Shaping a nanobody against the endonuclease VapC

The target is the tRNA(fMet)-specific endonuclease VapC from Methanobacteriaceae. The site is a mostly helical surface with a few adjoining loop residues, and the binder is a nanobody of 118 residues.

Target sequence: MIFIDTGFIVGLVDSNDQWHNHAASLVSKINNEKRVICNAVIIESLNTIGKRLGSEAIKQLYINLKENFIIYNENRALYDKAVSTQIKYGGKLSLADSIIIEIMKELNITKIVSFDHHFDNKEKIVRIAH

Starting nanobody: QVQLVESGGGLVQPGGSLRLSCAASGFTFANISMNWYRQVPGQGLEWVTSISNKGGTNYADSVKGRFTVSRDNPKSTVSLQMNSLKPEDTGVYYCMAIIFSANNLFHWGQGTQVTVSS

Co-folded model of the target and the binder:
């Protein structure tokens, strides 16, 4: 299994995104993997794509996220752990990044496709960005 | 319905050249970035090159300086000029488009075989 963050999804979907060509080049690394996202990733992706590309893009992206990814639904116990992780790192991590870290721990996922350097040197995480 | 059809593969000697073509239909080609991938024997699927809707190109390190990607928007085609071919370039070459307006994000052609051998 591999975790997918918002930056990769937005990079794939928006052909004008600075990461579009990088995201396209990484498809082979995820093509045969069970791909995991969470509600925080869905929220961020739809908000970003909706602002850039409008309502029809929101509809299509939401359908595609449901069809092509395993969705982890974060509960309160996960939020409690994520807040503790955010505090552990002095508030330098976003809550969304802290949620992702805790999901990856719970599911024993070590790989994330992300253009976010904040995952570097965190919690046995290997970031795939190339 | 999205269709991608590769052609131009064949057998060539080391140091030779081939030109692959991908004919696209079922979407607004001029708005979509196009990609070449290859399946190398005994290895996984490998990204080769991309060309953006605005003509910007990017290449895998293993093919830089030898391969050139281009697009012809009026003809809805993307082409891959492969020069100085090596045995390690042997594989099935696929064009790919990312079109999120359908249930699938990744649309692949059937592939065309390239064989580089003496």
């Amino acid at each position: 299994m591999i975790f997918i963050d918002t930056g990769f999804i937005v990079g794939l979907v928006d052909s004008n995104d600075q990461w579009h060509n990088h995201a396209a080049s990484l498809v082979s690394k995820i093509n045969n993997e069970k791909r995991v996202i969470c509600n925080a990733v869905i929220i961020e992706s739809l908000n970003t794509i909706g602002k850039r590309l409008g309502s029809e893009a929101i509809k299509q992206l939401y359908i595609n996220l449901k069809e092509n990814f395993i969705i982890y639904n974060e509960n309160r116990a996960l939020y409690d752990k994520a807040v503790s992780t955010q505090i552990k790192y002095g508030g330098k991590l976003s809550l969304a990044d802290s949620i992702i870290i805790e999901i990856m721990k719970e599911l024993n996922i070590t790989k994330i496709v992300s253009f976010d350097h904040h995952f570097d040197n965190k919690e046995k995480i290997v970031r795939i960005a190339h | 319905q999205v269709q991608l059809v590769e052609s131009g593969g064949g057998l060539v000697q080391p140091g030779g050249s081939l030109r692959l073509s991908c004919a696209a239909s079922g979407f607004t080609f001029a708005n979509i970035s196009m990609n070449w991938y290859r399946q190398v024997p005994g290895q996984g699927l490998e990204w080769v090159t991309s060309i953006s809707n605005k003509g910007g190109t990017n290449y895998a390190d293993s093919v830089k300086g030898r391969f050139t990607v281009s697009r012809d928007n009026p003809k809805s085609t993307v082409s891959l000029q492969m020069n100085s071919l090596k045995p390690e370039d042997t594989g099935v070459y696929y064009c790919m488009a990312i079109i999120f307006s359908a249930n699938n994000l990744f649309h692949w052609g059937q592939g065309t075989q390239v064989t580089v051998s003496s």

Residues are numbered sequentially along each chain, not by an antibody scheme. Every structure and change in binding described here is a computer's prediction, not an observation.

1. In the binder's CDR1, Ser33 hydrogen-bonds to target His20. Does S33D improve the predicted affinity? No, it drops sharply, and the mutant has no reliable modelled position on the target. Aspartate may be too bulky or too costly to shield from water here, though that is only an inference. The starting design stays.

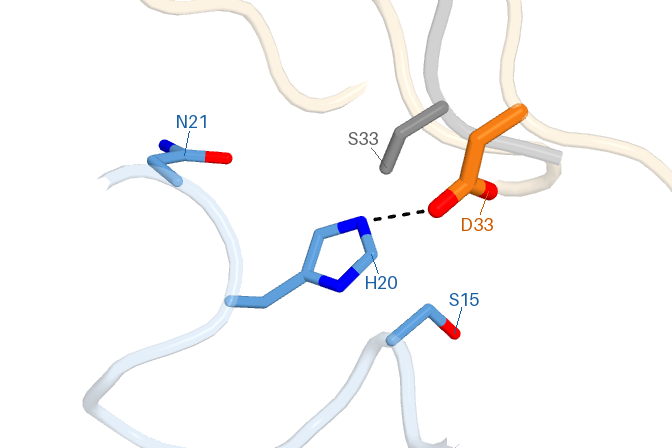
The S33D swap beside target Ser15, His20 and Asn21, with the old side chain gray, the new one orange and the target's residues blue. In every panel, a dashed line is a polar contact in that particular model; a bond that most other predictions lack is treated as absent in the text.

2. Binder Asn53 in CDR2 grazes target Ser15 and Asn16, while Phe106 in CDR3 rests against target Leu12 and Val27. Is N53H with F106I a gain, a loss or neutral for predicted binding? A large loss, with no trustworthy arrangement of the complex. Isoleucine may fill the hydrophobic patch less well than a ring, but the histidine could also be responsible. Neither swap is kept.

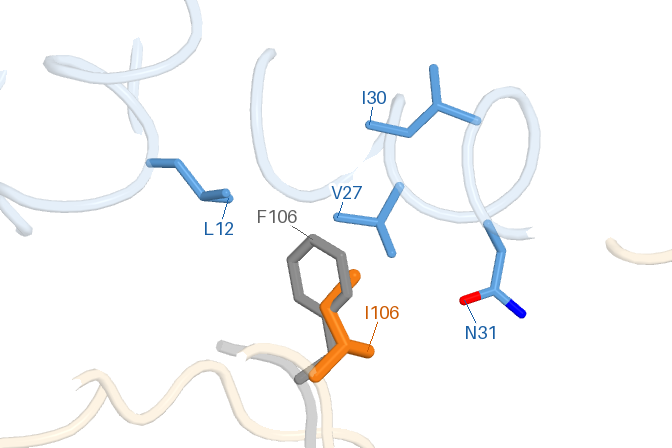
The F106I swap near target Leu12, Val27, Ile30 and Asn31.

3. Binder Asn58 in CDR2 makes no lasting contact with the target. Is the target expected to be bound less tightly after N58L? No, more tightly. Leu58 lies against target Asn21 and His22, and binder Ser50 now meets Asn21 too. Even polar residues offer carbon surfaces and ring faces, and leucine probably extends the interface by covering them. This mutant becomes the best design so far.

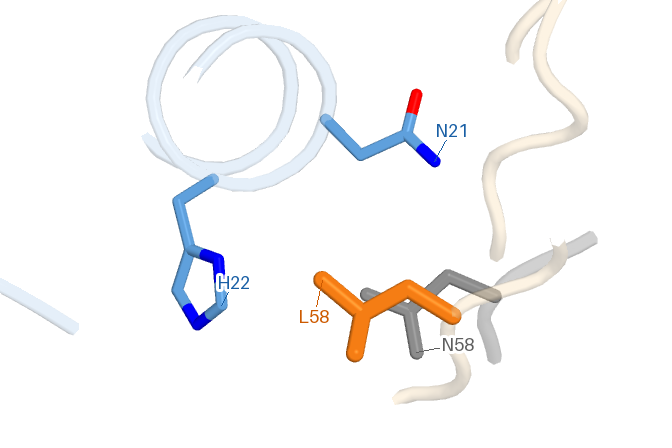
The N58L swap with target Asn21 and His22.

4. Binder Ile98 in CDR3 nestles against target Leu12 and Ala24. What does I98T do to the computed affinity? Affinity decreases. Thr98 still reaches Leu12 but loses Ala24. Threonine keeps isoleucine's branched shape yet is shorter and more polar, so it probably leaves this hydrophobic spot underfilled. Ile98 stays.

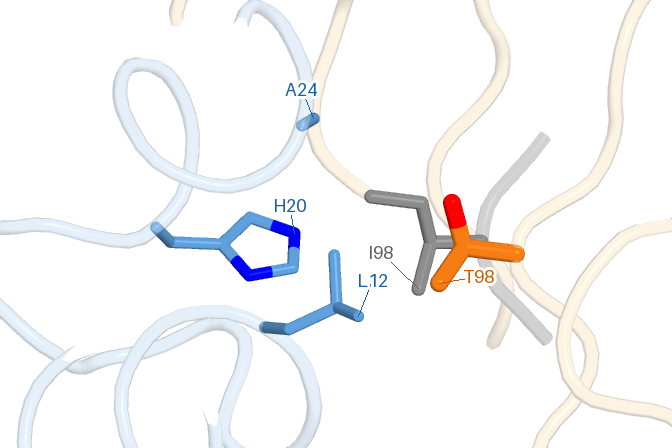
The I98T swap among target Leu12, His20 and Ala24.

5. Binder Asn35 in CDR1 only brushes target Ala24, and Ser52 in CDR2 only brushes target Asn21. Is N35D with S52F predicted to enhance affinity, reduce it or leave it alone? It reduces affinity greatly, and the mutant cannot be placed with confidence. A charge beside nonpolar Ala24 could be costly, as could a large ring in a serine's space. The two effects cannot be separated, and both swaps are dropped.

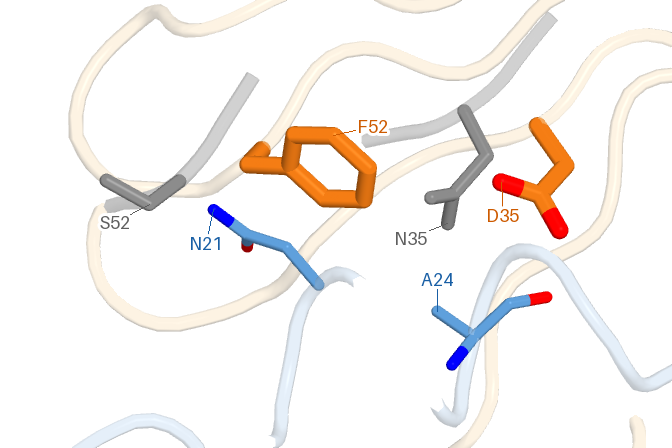
The S52F and N35D swaps with target Asn21 and Ala24.

6. Binder Ser50 in CDR2 sits against target Asn21. Does S50R raise the modelled affinity? No, it falls steeply, and no dependable binding geometry emerges. Since even a small serine already touches the target, there is probably too little room for a long, charged arginine. Ser50 is retained.

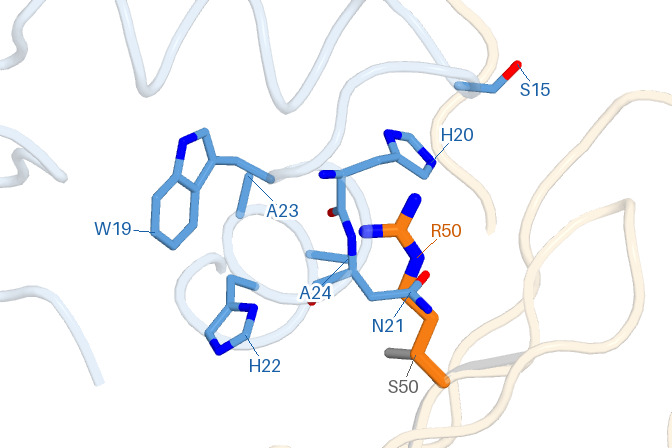
The S50R swap, laid onto the earlier design's pose, near target His20, Asn21, His22 and Ala24.

7. In CDR3, binder Phe100 contacts target Val13, Ala57, Gln60 and Leu61, while Ala102 touches target Ile63 and makes a backbone hydrogen bond to Gln60. Does F100L with A102G count as a predicted gain, a loss or neutral? Neutral. Leu100 keeps the ring's partners, suggesting that another hydrophobic side chain can serve. Gly102 loses Ile63 but adds a backbone bond to target Asn64. Binder Ser101 gives up its backbone bond to Asn64, and Asn103 gains one to target Asn68. The loop seems to trade contacts evenly, and the best design so far is unchanged.

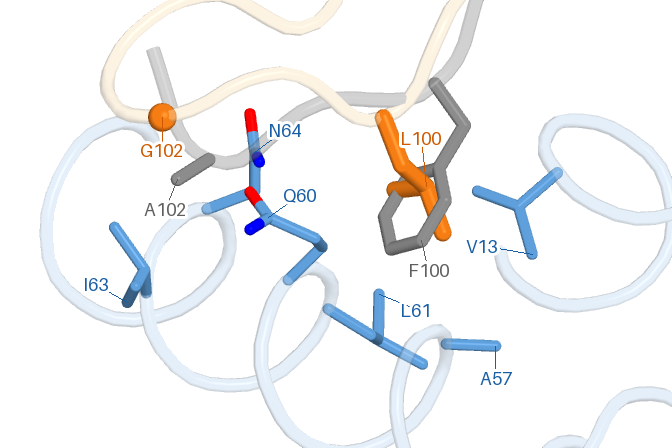
The F100L and A102G swaps with target Val13, Ala57, Gln60, Leu61, Ile63 and Asn64.

8. Binder Ser33 touches and hydrogen-bonds to target His20, and Phe100 occupies the patch formed by target Val13, Ala57, Gln60 and Leu61. Will predicted binding be looser after S33R with F100K? Yes, far looser, with no credible docked structure. Arginine may crowd His20, and lysine brings a charge to a largely nonpolar surface. Either could account for the result, and neither is carried forward.

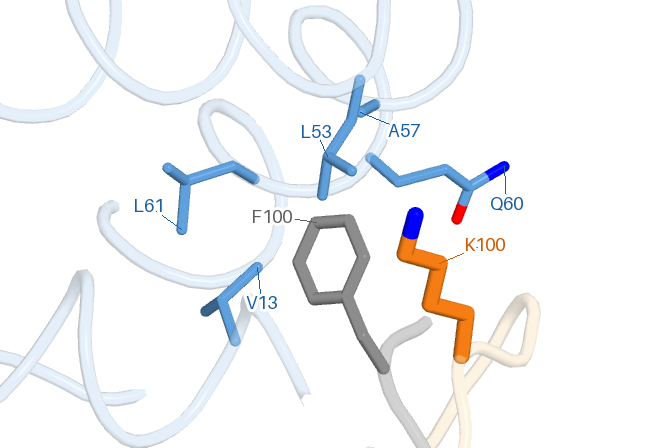
The F100K swap, laid onto the earlier design's pose, beside target Val13, Leu53, Ala57, Gln60 and Leu61.

9. Binder Phe106 covers target Leu12, Val27 and Ile30. How does F106L affect the expected affinity? Affinity decreases greatly, and the position of the binder becomes uncertain. With only this swap made, the result suggests that being hydrophobic is not enough here, and that the ring's size or flat shape matters. That would also fit the earlier mutant containing F106I. Phe106 stays.

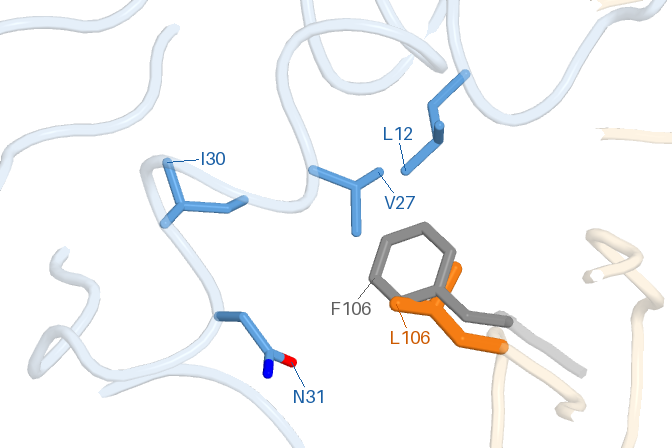
The F106L swap with target Leu12, Val27, Ile30 and Asn31.

10. Binder Ser33 leans on target His20 and hydrogen-bonds to it, while Ser52 lightly touches target Asn21. Is S33G with S52N affinity-enhancing, affinity-reducing or neutral in the model? Strongly enhancing. Gly33 merely skims target Ser15 and His20, but Asn52 forms a backbone hydrogen bond with Asn21. Binder Asn31 gains a backbone bond to Ser15, and binder Asn53 settles against Ser15 and hydrogen-bonds to target Asn16. In CDR3, Ser101 loses its bond to target Asn64 and Ala102 leaves target Ile63. Removing the serine side chain may let CDR1 and CDR2 seat closer, although neither swap can be credited alone. Both join N58L in the best design so far.

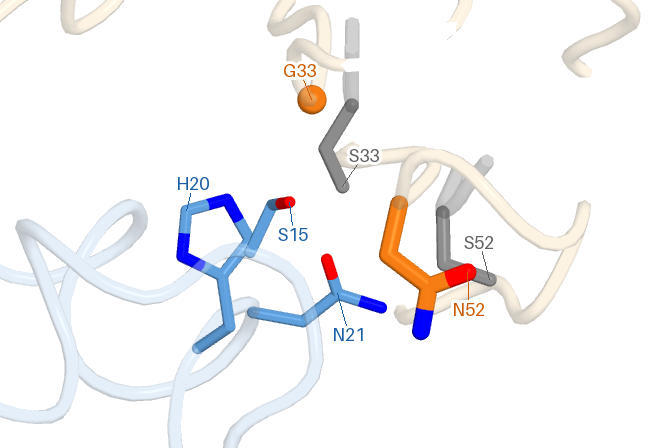
The S33G and S52N swaps with target Ser15, His20 and Asn21.

11. In CDR3, binder Ile98 meets target Leu12 and Ala24, and Asn103 makes a backbone hydrogen bond to target Asn68. Does I98A with N103G improve the computed affinity? No, it drops a long way. Ala98 retains only Leu12, while Gly103 keeps the Asn68 bond and adds one to target Glu67. Binder Phe100 shifts from target Ala57 and Gln60 toward Leu12 and Asn64, losing its backbone bond to Asn64, and Trp108 picks up target Val27. A gap at position 98 may let the loop slip, though glycine's flexibility could contribute. Both swaps are set aside.

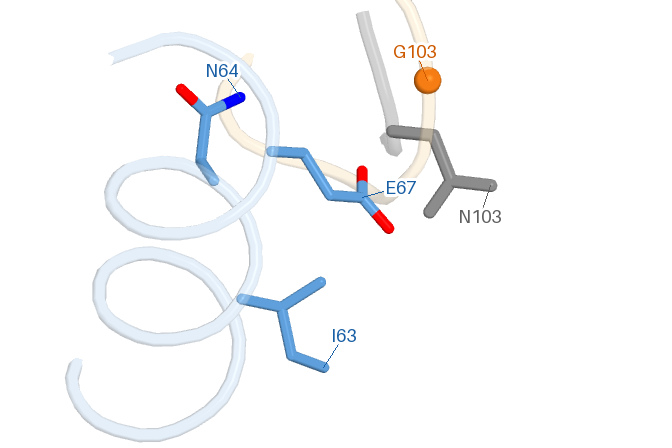
The N103G swap near target Ile63, Asn64 and Glu67.

12. Binder Ile32 in CDR1 has no persistent target contact, while Ile98 touches target Leu12 and Ala24. Is I32T with I98A a gain, a loss or neutral for modelled binding? A large loss. Thr32 also stays clear of the target, and Ala98 again loses Ala24. Binder Phe100 makes the same shift and loses the same bond, although Ser101 gains a backbone bond to target Asn64. The repeated shift, together with the I98T result, points to the smaller residue at 98, but an indirect effect of Thr32 remains possible. Neither swap is adopted.

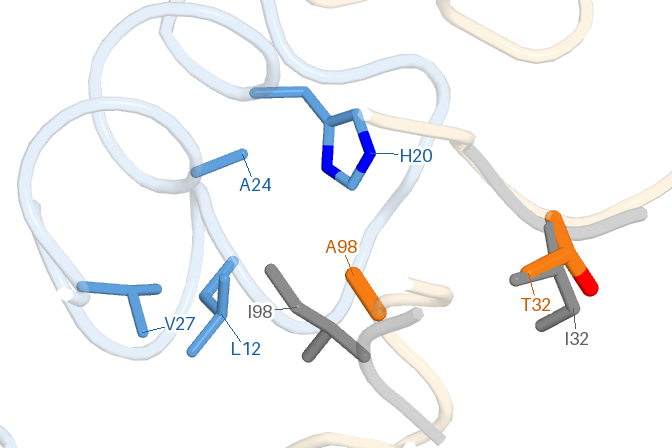
The I98A and I32T swaps with target Leu12, His20, Ala24 and Val27.

13. In the best design so far, which now carries Gly33 and Asn52, binder Phe106 still lies across target Leu12, Val27 and Ile30. Is the target predicted to be held less tightly after F106L in this setting? Yes, much less tightly. Leu106 makes only glancing contact with target Val27 and Asn31. The binder's framework Tyr37 loses hydrogen bonds to the backbone of target Val27 and Ser28, and Phe100 loses its backbone bond to target Asn64. The ring therefore seems to steady the surrounding interface as well as fill its own patch, and it is kept.

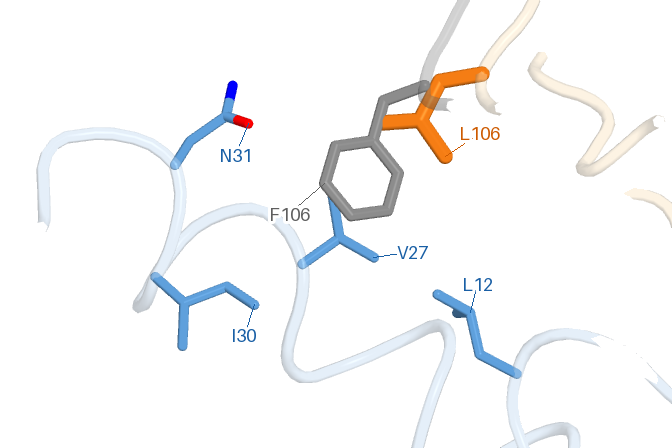
The F106L swap beside target Leu12, Val27, Ile30 and Asn31.

14. Binder Asn31 in CDR1 makes a backbone hydrogen bond to target Ser15, and Leu58 rests on target Asn21 and His22. What is the predicted effect of N31P with L58P? Affinity decreases sharply, with no convincing placement on the target. Proline lacks a backbone NH and restricts the chain's shape, so it could distort either region, and it also lacks leucine's reach. The share of each swap is unknown, and both are discarded.

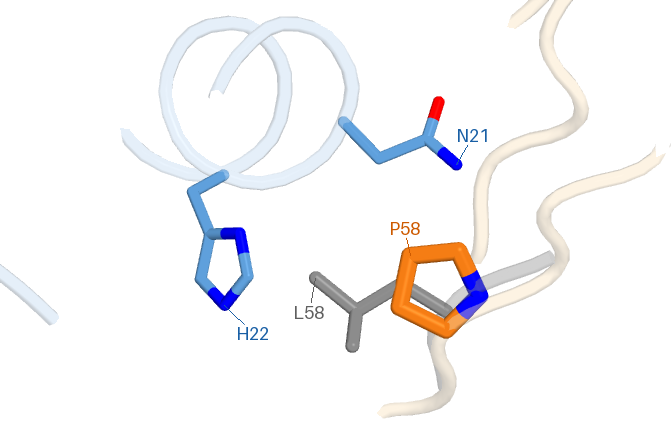
The L58P swap, laid onto the earlier design's pose, with target Asn21 and His22.

15. Binder Phe100 contacts target Val13, Ala57, Gln60 and Leu61 and makes a backbone hydrogen bond to target Asn64. Is F100I expected to enhance affinity, reduce it or be neutral? It is about neutral. Ile100 keeps only Val13 and Gln60, and binder Asn52 loses its backbone bond to target Asn21. The contacts do not explain why these losses cost so little, but the tolerance agrees with the mutant containing F100L. Phe100 remains.

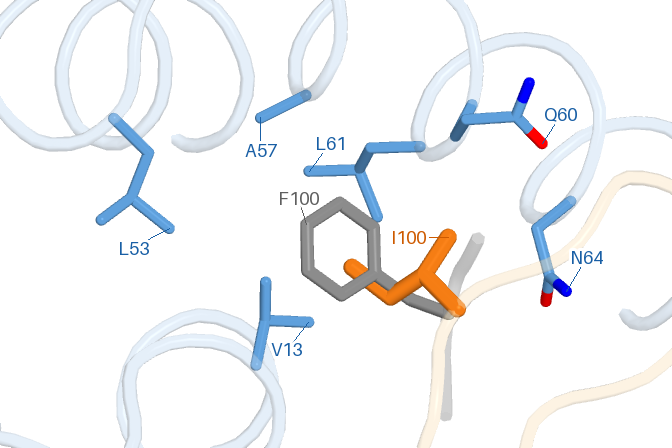
The F100I swap among target Val13, Leu53, Ala57, Gln60, Leu61 and Asn64.

The best design overall is mutant 10, carrying S33G, S52N and N58L. It is predicted to bind far better than the starting nanobody, with a confidently modelled interface.

Final nanobody: QVQLVESGGGLVQPGGSLRLSCAASGFTFANIGMNWYRQVPGQGLEWVTSINNKGGTLYADSVKGRFTVSRDNPKSTVSLQMNSLKPEDTGVYYCMAIIFSANNLFHWGQGTQVTVSS

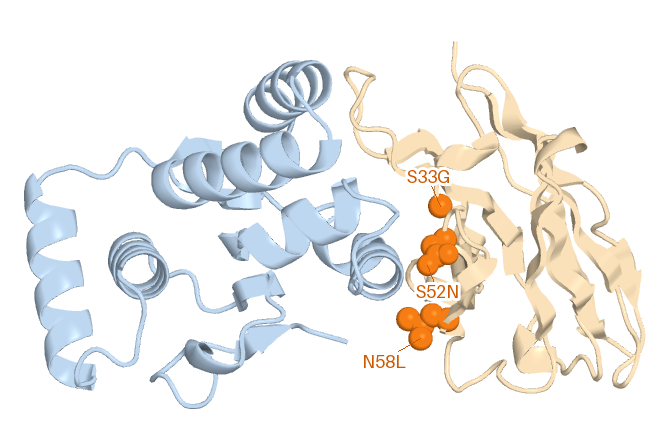
The whole final complex, with the target pale blue, the binder pale orange and the side chains that differ from the start shown as orange spheres.

What does this target want from a binder? The predictions favor a well-filled hydrophobic centre, with phenylalanine at binder position 106 over target Leu12, Val27 and Ile30, and isoleucine at 98 reaching target Leu12 and Ala24. Position 100, facing target Val13 and Gln60, is more forgiving and accepts aliphatic as well as aromatic side chains. Framework Tyr37, Leu45 and Trp47 also meet the target, around Ala24 to Ser28, but no swap tests them.

Along the target's polar stretch from Ser15 to His22, the predictions favor glycine at binder position 33 paired with asparagine at 52, a small residue at 50 and leucine at 58, with binder Asn31 and Asn53 supplying hydrogen bonds. They argue against shrinking 98 or 106, and against aspartate at 33 or arginine at 50. Lysine at 100, arginine at 33, aspartate at 35, phenylalanine at 52, histidine at 53 and proline at 31 or 58 also warrant caution, though each appears only alongside another swap.